# Reading a charged, aromatic patch on a glutaredoxin-family protein

Trp68 is the most eye-catching residue of this site: a broad aromatic ring on a loop, with charge on nearly every side. Arg65, Asp66 and Phe67 lead up to it along a strand, Lys69, Phe70 and Asp71 follow it, and Arg74 and Arg77 line a neighboring helix. A binder here has to satisfy both greasy and charged neighbors.

The target is a glutaredoxin family protein from Micrococcaceae, possibly one domain of a longer chain. The binder is a nanobody, whose three variable loops (CDR1, CDR2 and CDR3) do most of the touching. Both chains are numbered sequentially.

Target sequence: MSDHVHVEVLTKPGCHLCAEALATTEAACAEFGLSYTETNIENDAALLTQFAEEIPVLRINGTVRDFWKFDPARLRRLLAEATGPSAGR

Starting binder, the first reference: QVQLVESGGGSVQAGGSLRLSCAASGKTSSIDIYGWFRQAPGKEREGVAALHVENGRTYYADSVKGRFTVSLDNAKNTVYLQMNSLKPEDTALYYCAALTNDPEEVDGGYTNFYWGQGTQVTVSA

In silico complex, binder last:
């Protein structure tokens, strides 16, 4: 399992697209043996300020890589790149 | 850094057409995704369309499918929104957005999300 790959989906209450984004992320992460975190931004003023209008947001290792409607094929490519043969030292 | 400038907004009667343009400048080779969003008075900003540069895939809000088309002229770094069969409910301020993949922007404390200033579209009954 790759401990250096952190996958996160930012969500908020009332988000119509968030269920689909989470399902897409779950399926892709399972293919690579990864887990992911769902972060509800409702109680985080900084995240609300930064992301409320772009939700859902996909972050990989802290960098936003997708938003709104997630692309499943691109997500698999991004996870393949993140889990590729780069060894942490 | 990326700058985005929208143009092409205006007033049109229901059933008409408009084409919005969004010219990108700066470090445009780092743009992964272009998006169009809109905000009507008293409403939250909502997604309208997106285009993924790497594979050319496009996404649309259900309310605009079949009427709106997003496209990219990579040579001009310009993304377009062709809006046909316009309805009064399409009246809004339309924003162009870009998501970049530039580690220096993220490491320097900047977001990798960019917005234009918006262009107004008004559709009268």
């Amino acid at each position: 399992m790759s401990d250096h790959v952190h996958v996160e989906v930012l969500t908020k209450p009332g988000c119509h697209l968030c269920a689909e984004a989470l399902a897409t992320t779950e399926a892709a992460c399972a293919e690579f043996g990864l887990s992911y975190t769902e972060t509800n931004i409702e109680n985080d003023a900084a995240l609300l300020t930064q992301f409320a209008e772009e939700i859902p947001v996909l972050r990989i290792n802290g960098t936003v890589r997708d938003f709104w409607k997630f692309d499943p094929a691109r997500l698999r490519r991004l996870l393949a790149e993140a889990t590729g043969p780069s060894a942490g030292r | 850094q990326v700058q985005l400038v929208e143009s092409g907004g205006g007033s049109v009667q229901a059933g008409g057409s408009l084409r919005l343009s969004c010219a990108a400048s700066g470090k445009t080779s780092s743009i992964d995704i272009y998006g169009w969003f809109r905000q009507a008075p008293g409403k939250e900003r909502e997604g309208v369309a997106a285009l993924h540069v790497e594979n050319g895939r496009t996404y649309y809000a259900d309310s605009v499918k079949g009427r709106f088309t997003v496209s990219l002229d990579n040579a001009k770094n310009t993304v377009y929104l062709q809006m046909n069969s316009l309805k009064p409910e399409d009246t809004a301020l339309y924003y162009c957005a870009a998501l970049t993949n530039d580690p220096e922007e993220v490491d320097g404390g900047y977001t990798n999300f960019y917005w234009g200033q918006g262009t107004q579209v008004t559709v009268s009954a």

Every structure and every outcome below was computed, not measured in a laboratory. Each round changed the reference, and a variant replaced it only if computed binding went up.

## Round 1: H52F and Y59L

Both mutations fell in CDR2. His52 packed against the target's Asp71, while Tyr59 packed on Lys69 and Asp71 and hydrogen-bonded to Asp71. Computed binding went down sharply. The variant had no reliable predicted placement, so its new contacts are unknown. Leu59 could not have kept the hydrogen bond, which may have mattered, but the pair leaves the blame unassigned.

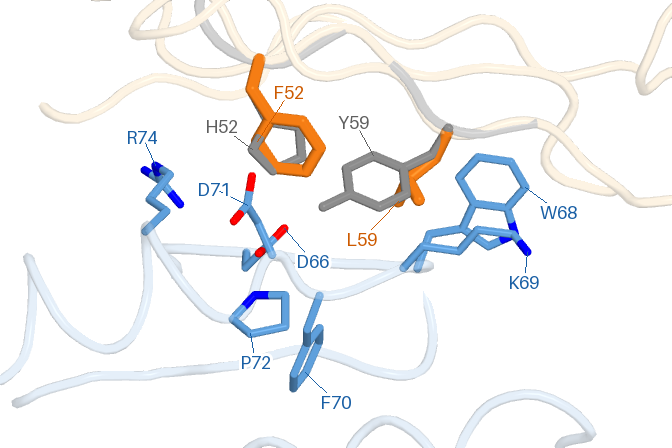
Binder mutations H52F and Y59L near Asp71, Lys69 and Trp68, with old side chains gray, new ones orange and target residues blue, laid onto the earlier pose. Each close-up shows one of several predicted models, with close polar atoms joined by dashes; the discussion ignores those that don't recur across predictions.

## Round 2: A50Y

Ala50, also in CDR2, was a small residue resting against Trp68. Tyrosine put a large ring there, and computed binding fell a long way. Tyr50 actually gained contacts, packing on Phe67 and Trp68 and hydrogen-bonding to the backbone of Phe67 and Lys69. Meanwhile, the binder's Tyr60 lost its backbone hydrogen bond to Lys69. The contact list alone does not explain so large a drop; the added bulk may have been poorly tolerated.

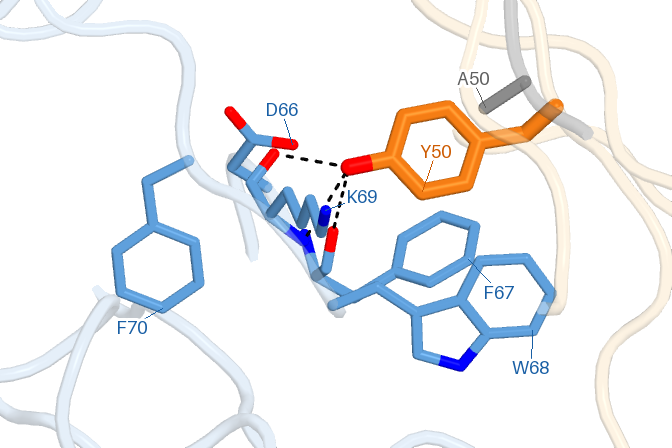
Binder mutation A50Y beside the target's Phe67, Trp68 and Lys69.

## Round 3: D32V and N112V

Asp32 in CDR1 formed salt bridges with Arg65 and Arg74. Asn112 in CDR3 used its side chain to hydrogen-bond to the backbone of Val64. With valine at both positions, computed binding went sharply down, and the model gave no trustworthy view of the new interface. Valine can replace neither the charge nor the hydrogen bond, a likely handicap, though the two effects cannot be separated.

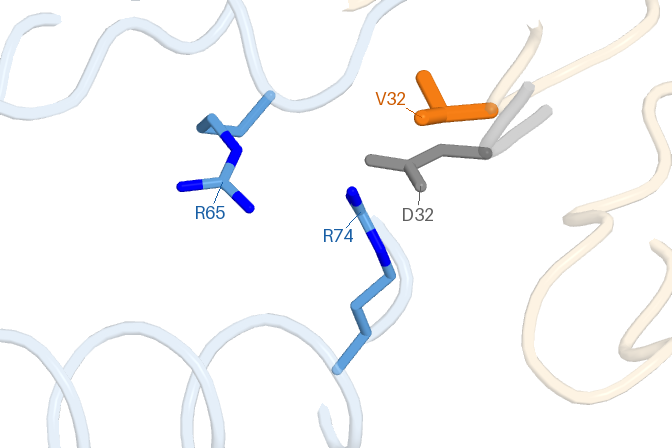
Binder mutation D32V near the target's Arg65 and Arg74.

## Round 4: E54Q and N112V

Glu54 in CDR2 made salt bridges with Arg74 and Arg77, and Asn112 again held the backbone of Val64. The double mutant took computed binding down by a large margin, without a pose worth interpreting. Glutamine is close to glutamate in size but carries no charge, so weaker attraction to the arginines is a plausible contributor, alongside the change at 112.

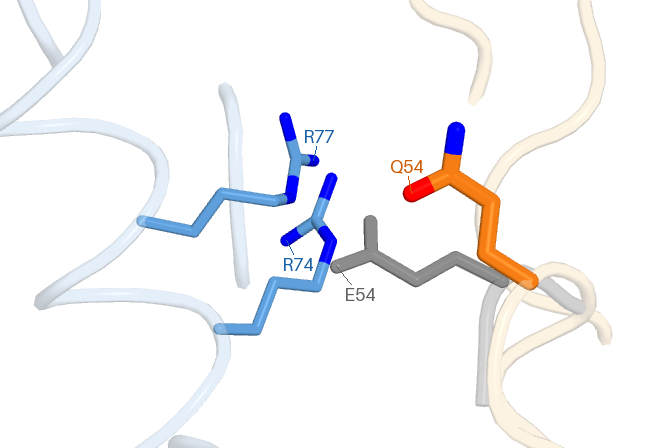
Binder mutation E54Q near the target's Arg74 and Arg77, laid onto the earlier pose.

## Round 5: F113Y

Phe113 in CDR3 packed on the target's Glu54 and Phe67. Tyrosine keeps the ring and adds a hydroxyl. Computed binding went down, though less steeply than in the earlier rounds. Tyr113 kept Glu54 but exchanged Phe67 for Phe51. Elsewhere, the binder's Lys65 came close to the target's Lys69, a pairing of like charges. The extra polar group may have suited this spot less well than a plain ring.

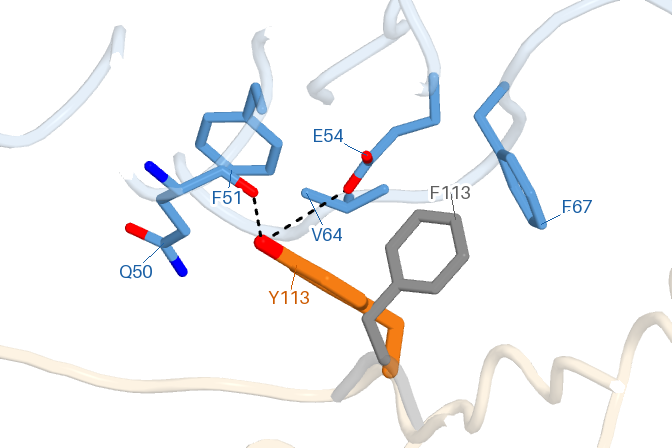
Binder mutation F113Y near the target's Phe51, Glu54 and Phe67.

## Round 6: L99Y

Leu99 in CDR3 packed across four target residues: Val64, Arg65, Asp66 and Phe67. Replacing it with tyrosine sent computed binding far down. The prediction was too uncertain to show where the new ring went. Tyrosine is larger and more polar than leucine, and either difference could have upset the fit.

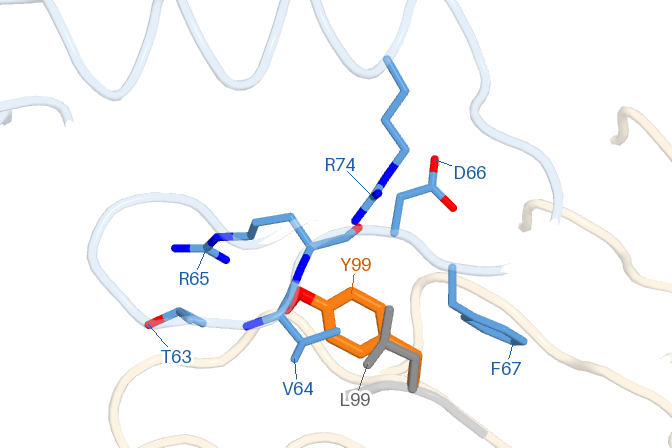
Binder mutation L99Y near the target's Val64, Arg65, Asp66 and Phe67.

## Round 7: L99S and T111N

Leu99 was changed again, this time to small, polar serine. Its partner, Thr111 in CDR3, had no steady contact with the target. Computed binding dropped heavily, and again the interface could not be read with confidence. Serine offers much less nonpolar surface than leucine, a probable cost, although T111N may have played a part.

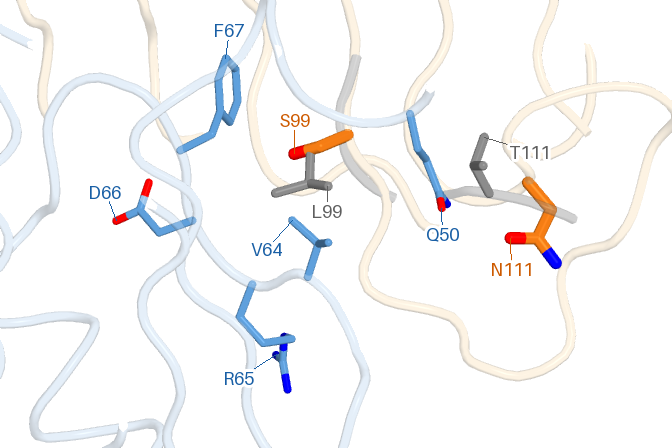
Binder mutations L99S and T111N near the target's Val64, Asp66 and Phe67, laid onto the earlier pose.

## Round 8: E54M and N112L

Glu54 bridged to Arg74 and Arg77, and Asn112 hydrogen-bonded to the backbone of Val64. Both became nonpolar here. Computed binding went down sharply, with no dependable pose to inspect. Methionine has length but no negative charge for the arginines, and leucine cannot make the hydrogen bond. Either loss, or both, could underlie the fall.

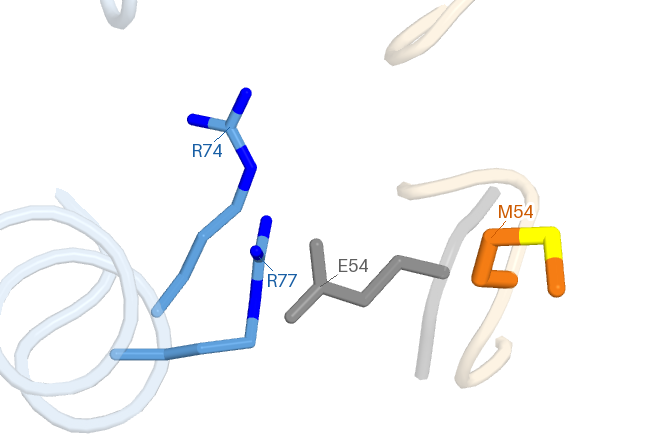
Binder mutation E54M near the target's Arg74 and Arg77, laid onto the earlier pose.

## Round 9: L99G and T111S

This pair removed the side chain of Leu99, with its packing on Val64 through Phe67, and trimmed Thr111, which had no steady contact. Computed binding sank far below the reference, and the predicted arrangement was not firm enough to describe. Glycine has no side chain to fill leucine's place, the simplest explanation, though not one this pair isolates.

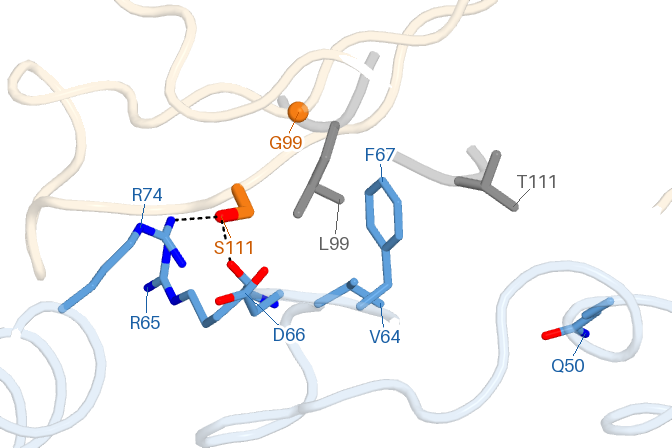
Binder mutations L99G and T111S near the target's Val64, Arg65, Asp66 and Phe67.

## Round 10: E54K

Now Glu54 changed alone, from negative to positive, facing the same Arg74 and Arg77. Computed binding went down by a wide margin, and the model could not place the variant convincingly. Lysine would be expected to repel arginines that glutamate attracted. With no second mutation present, the drop belongs to this position.

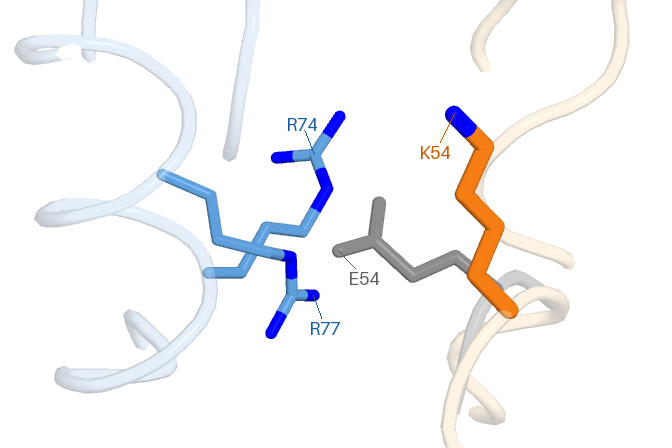
Binder mutation E54K near the target's Arg74 and Arg77.

## Round 11: N55K and N112V

Asn55 in CDR2 hydrogen-bonded to Asp71, while Asn112 held the backbone of Val64. Computed binding fell steeply, and no new contacts could be assigned. Lysine's charge might have suited Asp71, but Arg74 is also nearby. With N112V in the same variant, the round says little about position 55 by itself.

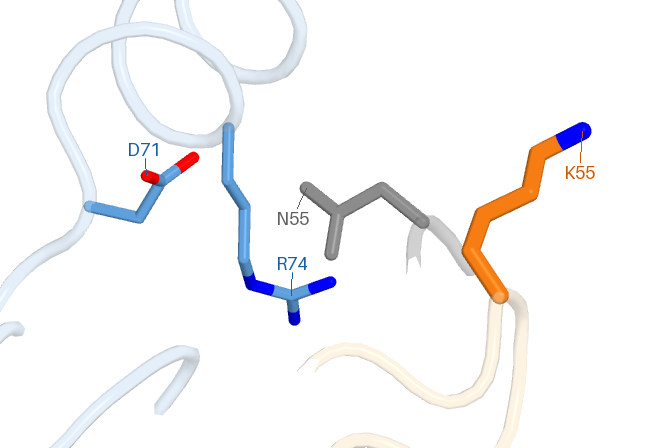
Binder mutation N55K near the target's Asp71 and Arg74.

## Round 12: I33T

Ile33 in CDR1 packed on Asp66 and Phe67. Threonine is smaller and more polar. This single mutation brought computed binding far down, and the pose was too doubtful to interpret. Lost nonpolar surface beside Phe67 is a reasonable suspect.

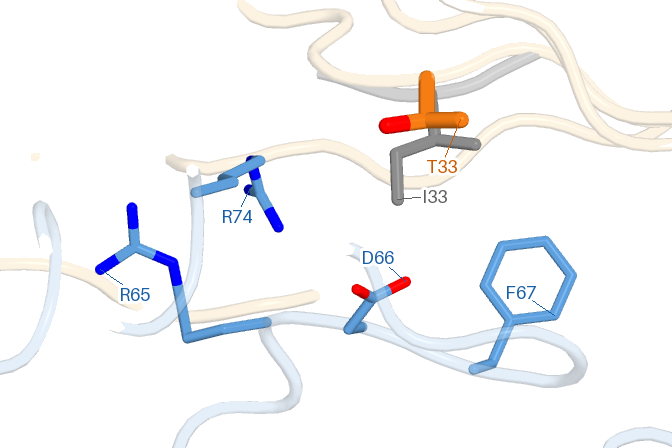
Binder mutation I33T near the target's Asp66 and Phe67, laid onto the earlier pose.

## Round 13: I33K and Y34Q

Ile33, still packed on Asp66 and Phe67, became lysine, while its CDR1 neighbor Tyr34, without a steady target contact, became glutamine. Computed binding went up, and the variant became the reference. Lys33 formed a salt bridge with Asp66, hydrogen-bonded to the backbone of Phe67 and Lys69, and still packed on Phe67. In exchange, the binder's Glu54 lost Arg74 but kept Arg77. Opposite charges at Lys33 and Asp66 probably helped; Gln34 made no steady contact, but its share was not tested.

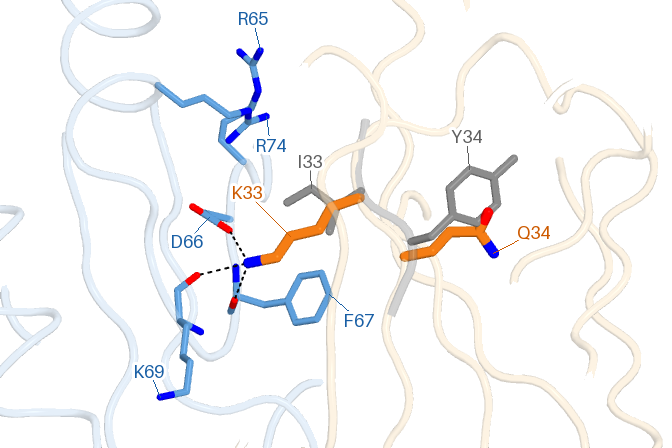
Binder mutations I33K and Y34Q near the target's Asp66, Phe67 and Lys69.

## Round 14: H52F

In the new reference, His52 packed on Asp71 and Arg74. Phenylalanine was now tried there without a partner. Computed binding went up again, and Phe52 was carried forward. It packed on Arg74 and no longer on Asp71. A flat aromatic ring can stack well against arginine, which may account for the gain.

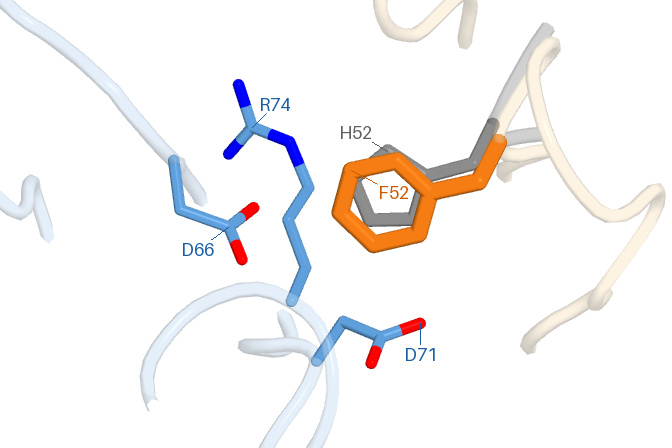
Binder mutation H52F near the target's Asp66, Asp71 and Arg74.

## Round 15: Y59R and L99W

Tyr59 packed on Lys69 and Asp71 and hydrogen-bonded to Asp71; Leu99 covered Val64 through Phe67. Computed binding went down sharply, with no clear picture of the altered interface. Tryptophan is much bulkier than leucine, and arginine would sit near the like-charged Lys69. Either could have hurt, and the pair does not say which.

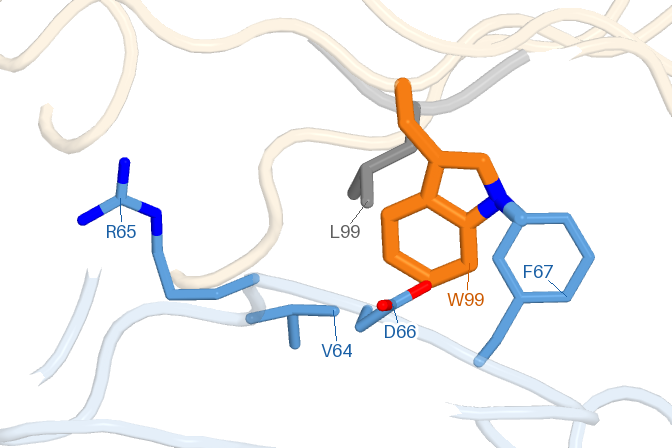
Binder mutation L99W near the target's Val64, Arg65, Asp66 and Phe67.

## Round 16: N112Q and F113Y

Asn112 hydrogen-bonded to the backbone of Val64, and Phe113 packed on Glu54 and Phe67. Computed binding went down, though not drastically. Gln112 lost the hydrogen bond and packed on Arg65 instead, while Tyr113 touched Val64 and Phe67. Leu99 lost Val64, and Lys33 lost its packing on Phe67. Glutamine is polar like asparagine but longer, which may have spoiled the fit.

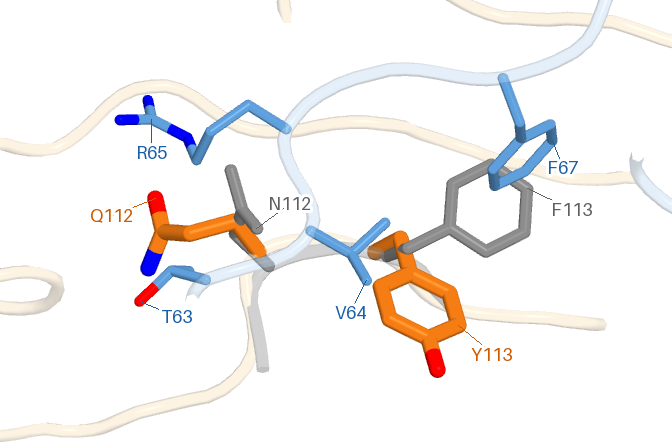
Binder mutations N112Q and F113Y near the target's Val64, Arg65 and Phe67, with the old binder laid onto the new pose.

## Round 17: D32E and Q34Y

Asp32 made a salt bridge with Arg74 in the current reference, and Gln34 had no steady contact. The second mutation restored the starting tyrosine. Computed binding went up, making this the reference. Glu32 bridged both Arg65 and Arg74, Tyr34 only grazed Phe67, and Phe52 gained packing on Asp66. Glutamate's longer side chain, with the same charge, may have helped it serve two arginines, though Tyr34 could have contributed.

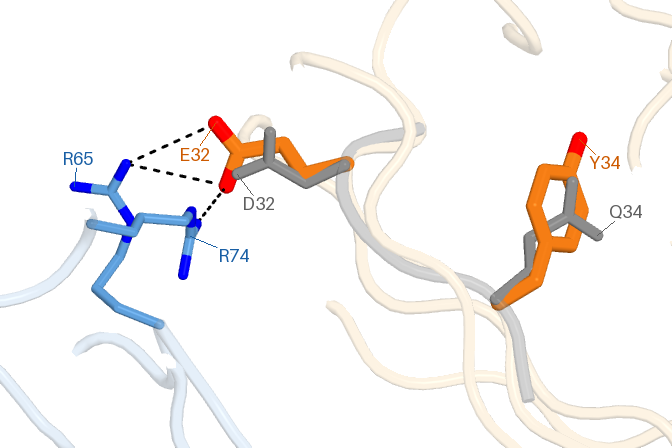
Binder mutations D32E and Q34Y near the target's Arg65 and Arg74.

## Round 18: N112M

Asn112, with its side-chain hydrogen bond to the backbone of Val64, was finally changed alone. Computed binding went down. Met112 made only a faint contact with Val64, and the binder's Arg45 lost its salt bridge with Glu53, even as Phe113 gained Phe51 and Val64. Methionine cannot replace asparagine's hydrogen bond, a likely part of the cost.

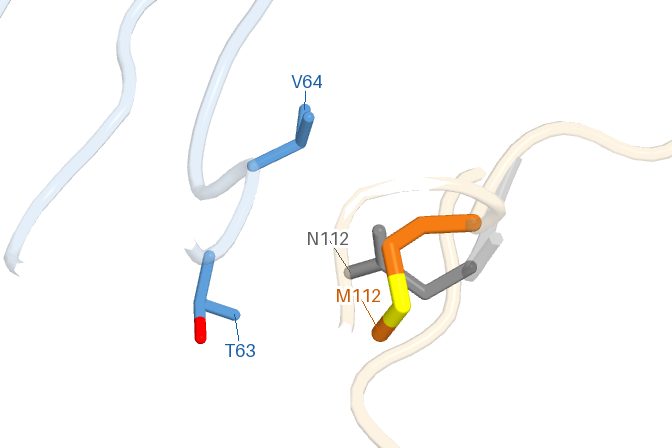
Binder mutation N112M near the target's Thr63 and Val64.

## The final design

The best design was the one from round 17. It differs from the start by D32E, I33K and H52F, and its computed binding is far higher.

Final binder: QVQLVESGGGSVQAGGSLRLSCAASGKTSSIEKYGWFRQAPGKEREGVAALFVENGRTYYADSVKGRFTVSLDNAKNTVYLQMNSLKPEDTALYYCAALTNDPEEVDGGYTNFYWGQGTQVTVSA

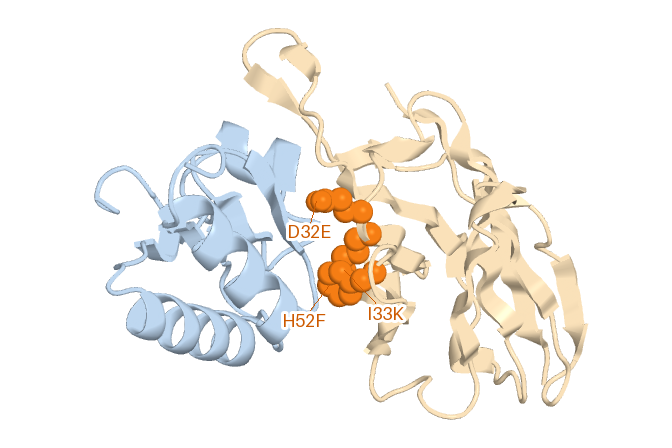
The whole final complex, target pale blue and binder pale orange, with side chains that differ from the start as orange spheres.

## What this target wants from a binder

The predictions favor matching charge with opposite charge. Position 32 suits an acid facing Arg65 and Arg74, with glutamate looking better than aspartate, although Tyr34 changed alongside it. Position 54 also favors glutamate: lysine failed in the computation by itself, and the neutral replacements fell only in pairs. Position 33 favors lysine, which can reach Asp66 while packing on Phe67; threonine fared badly there.

Among the nonpolar contacts, leucine is the favored choice at 99. Larger and smaller replacements all fell, though only tyrosine was tested alone. Phenylalanine is favored at 113 over tyrosine, and at 52 once Lys33 is in place. Position 50 is best kept small beside Trp68.

At 112, asparagine's hydrogen bond to Val64 looks worth keeping, with N112M the cleanest evidence. Tyr59 looks valuable too, but it was changed only in pairs, and position 55 remains unsettled. Above all, the predictions advise against placing positive charge by Arg74 and Arg77, crowding Trp68, or trading away Asn112 for a greasy side chain.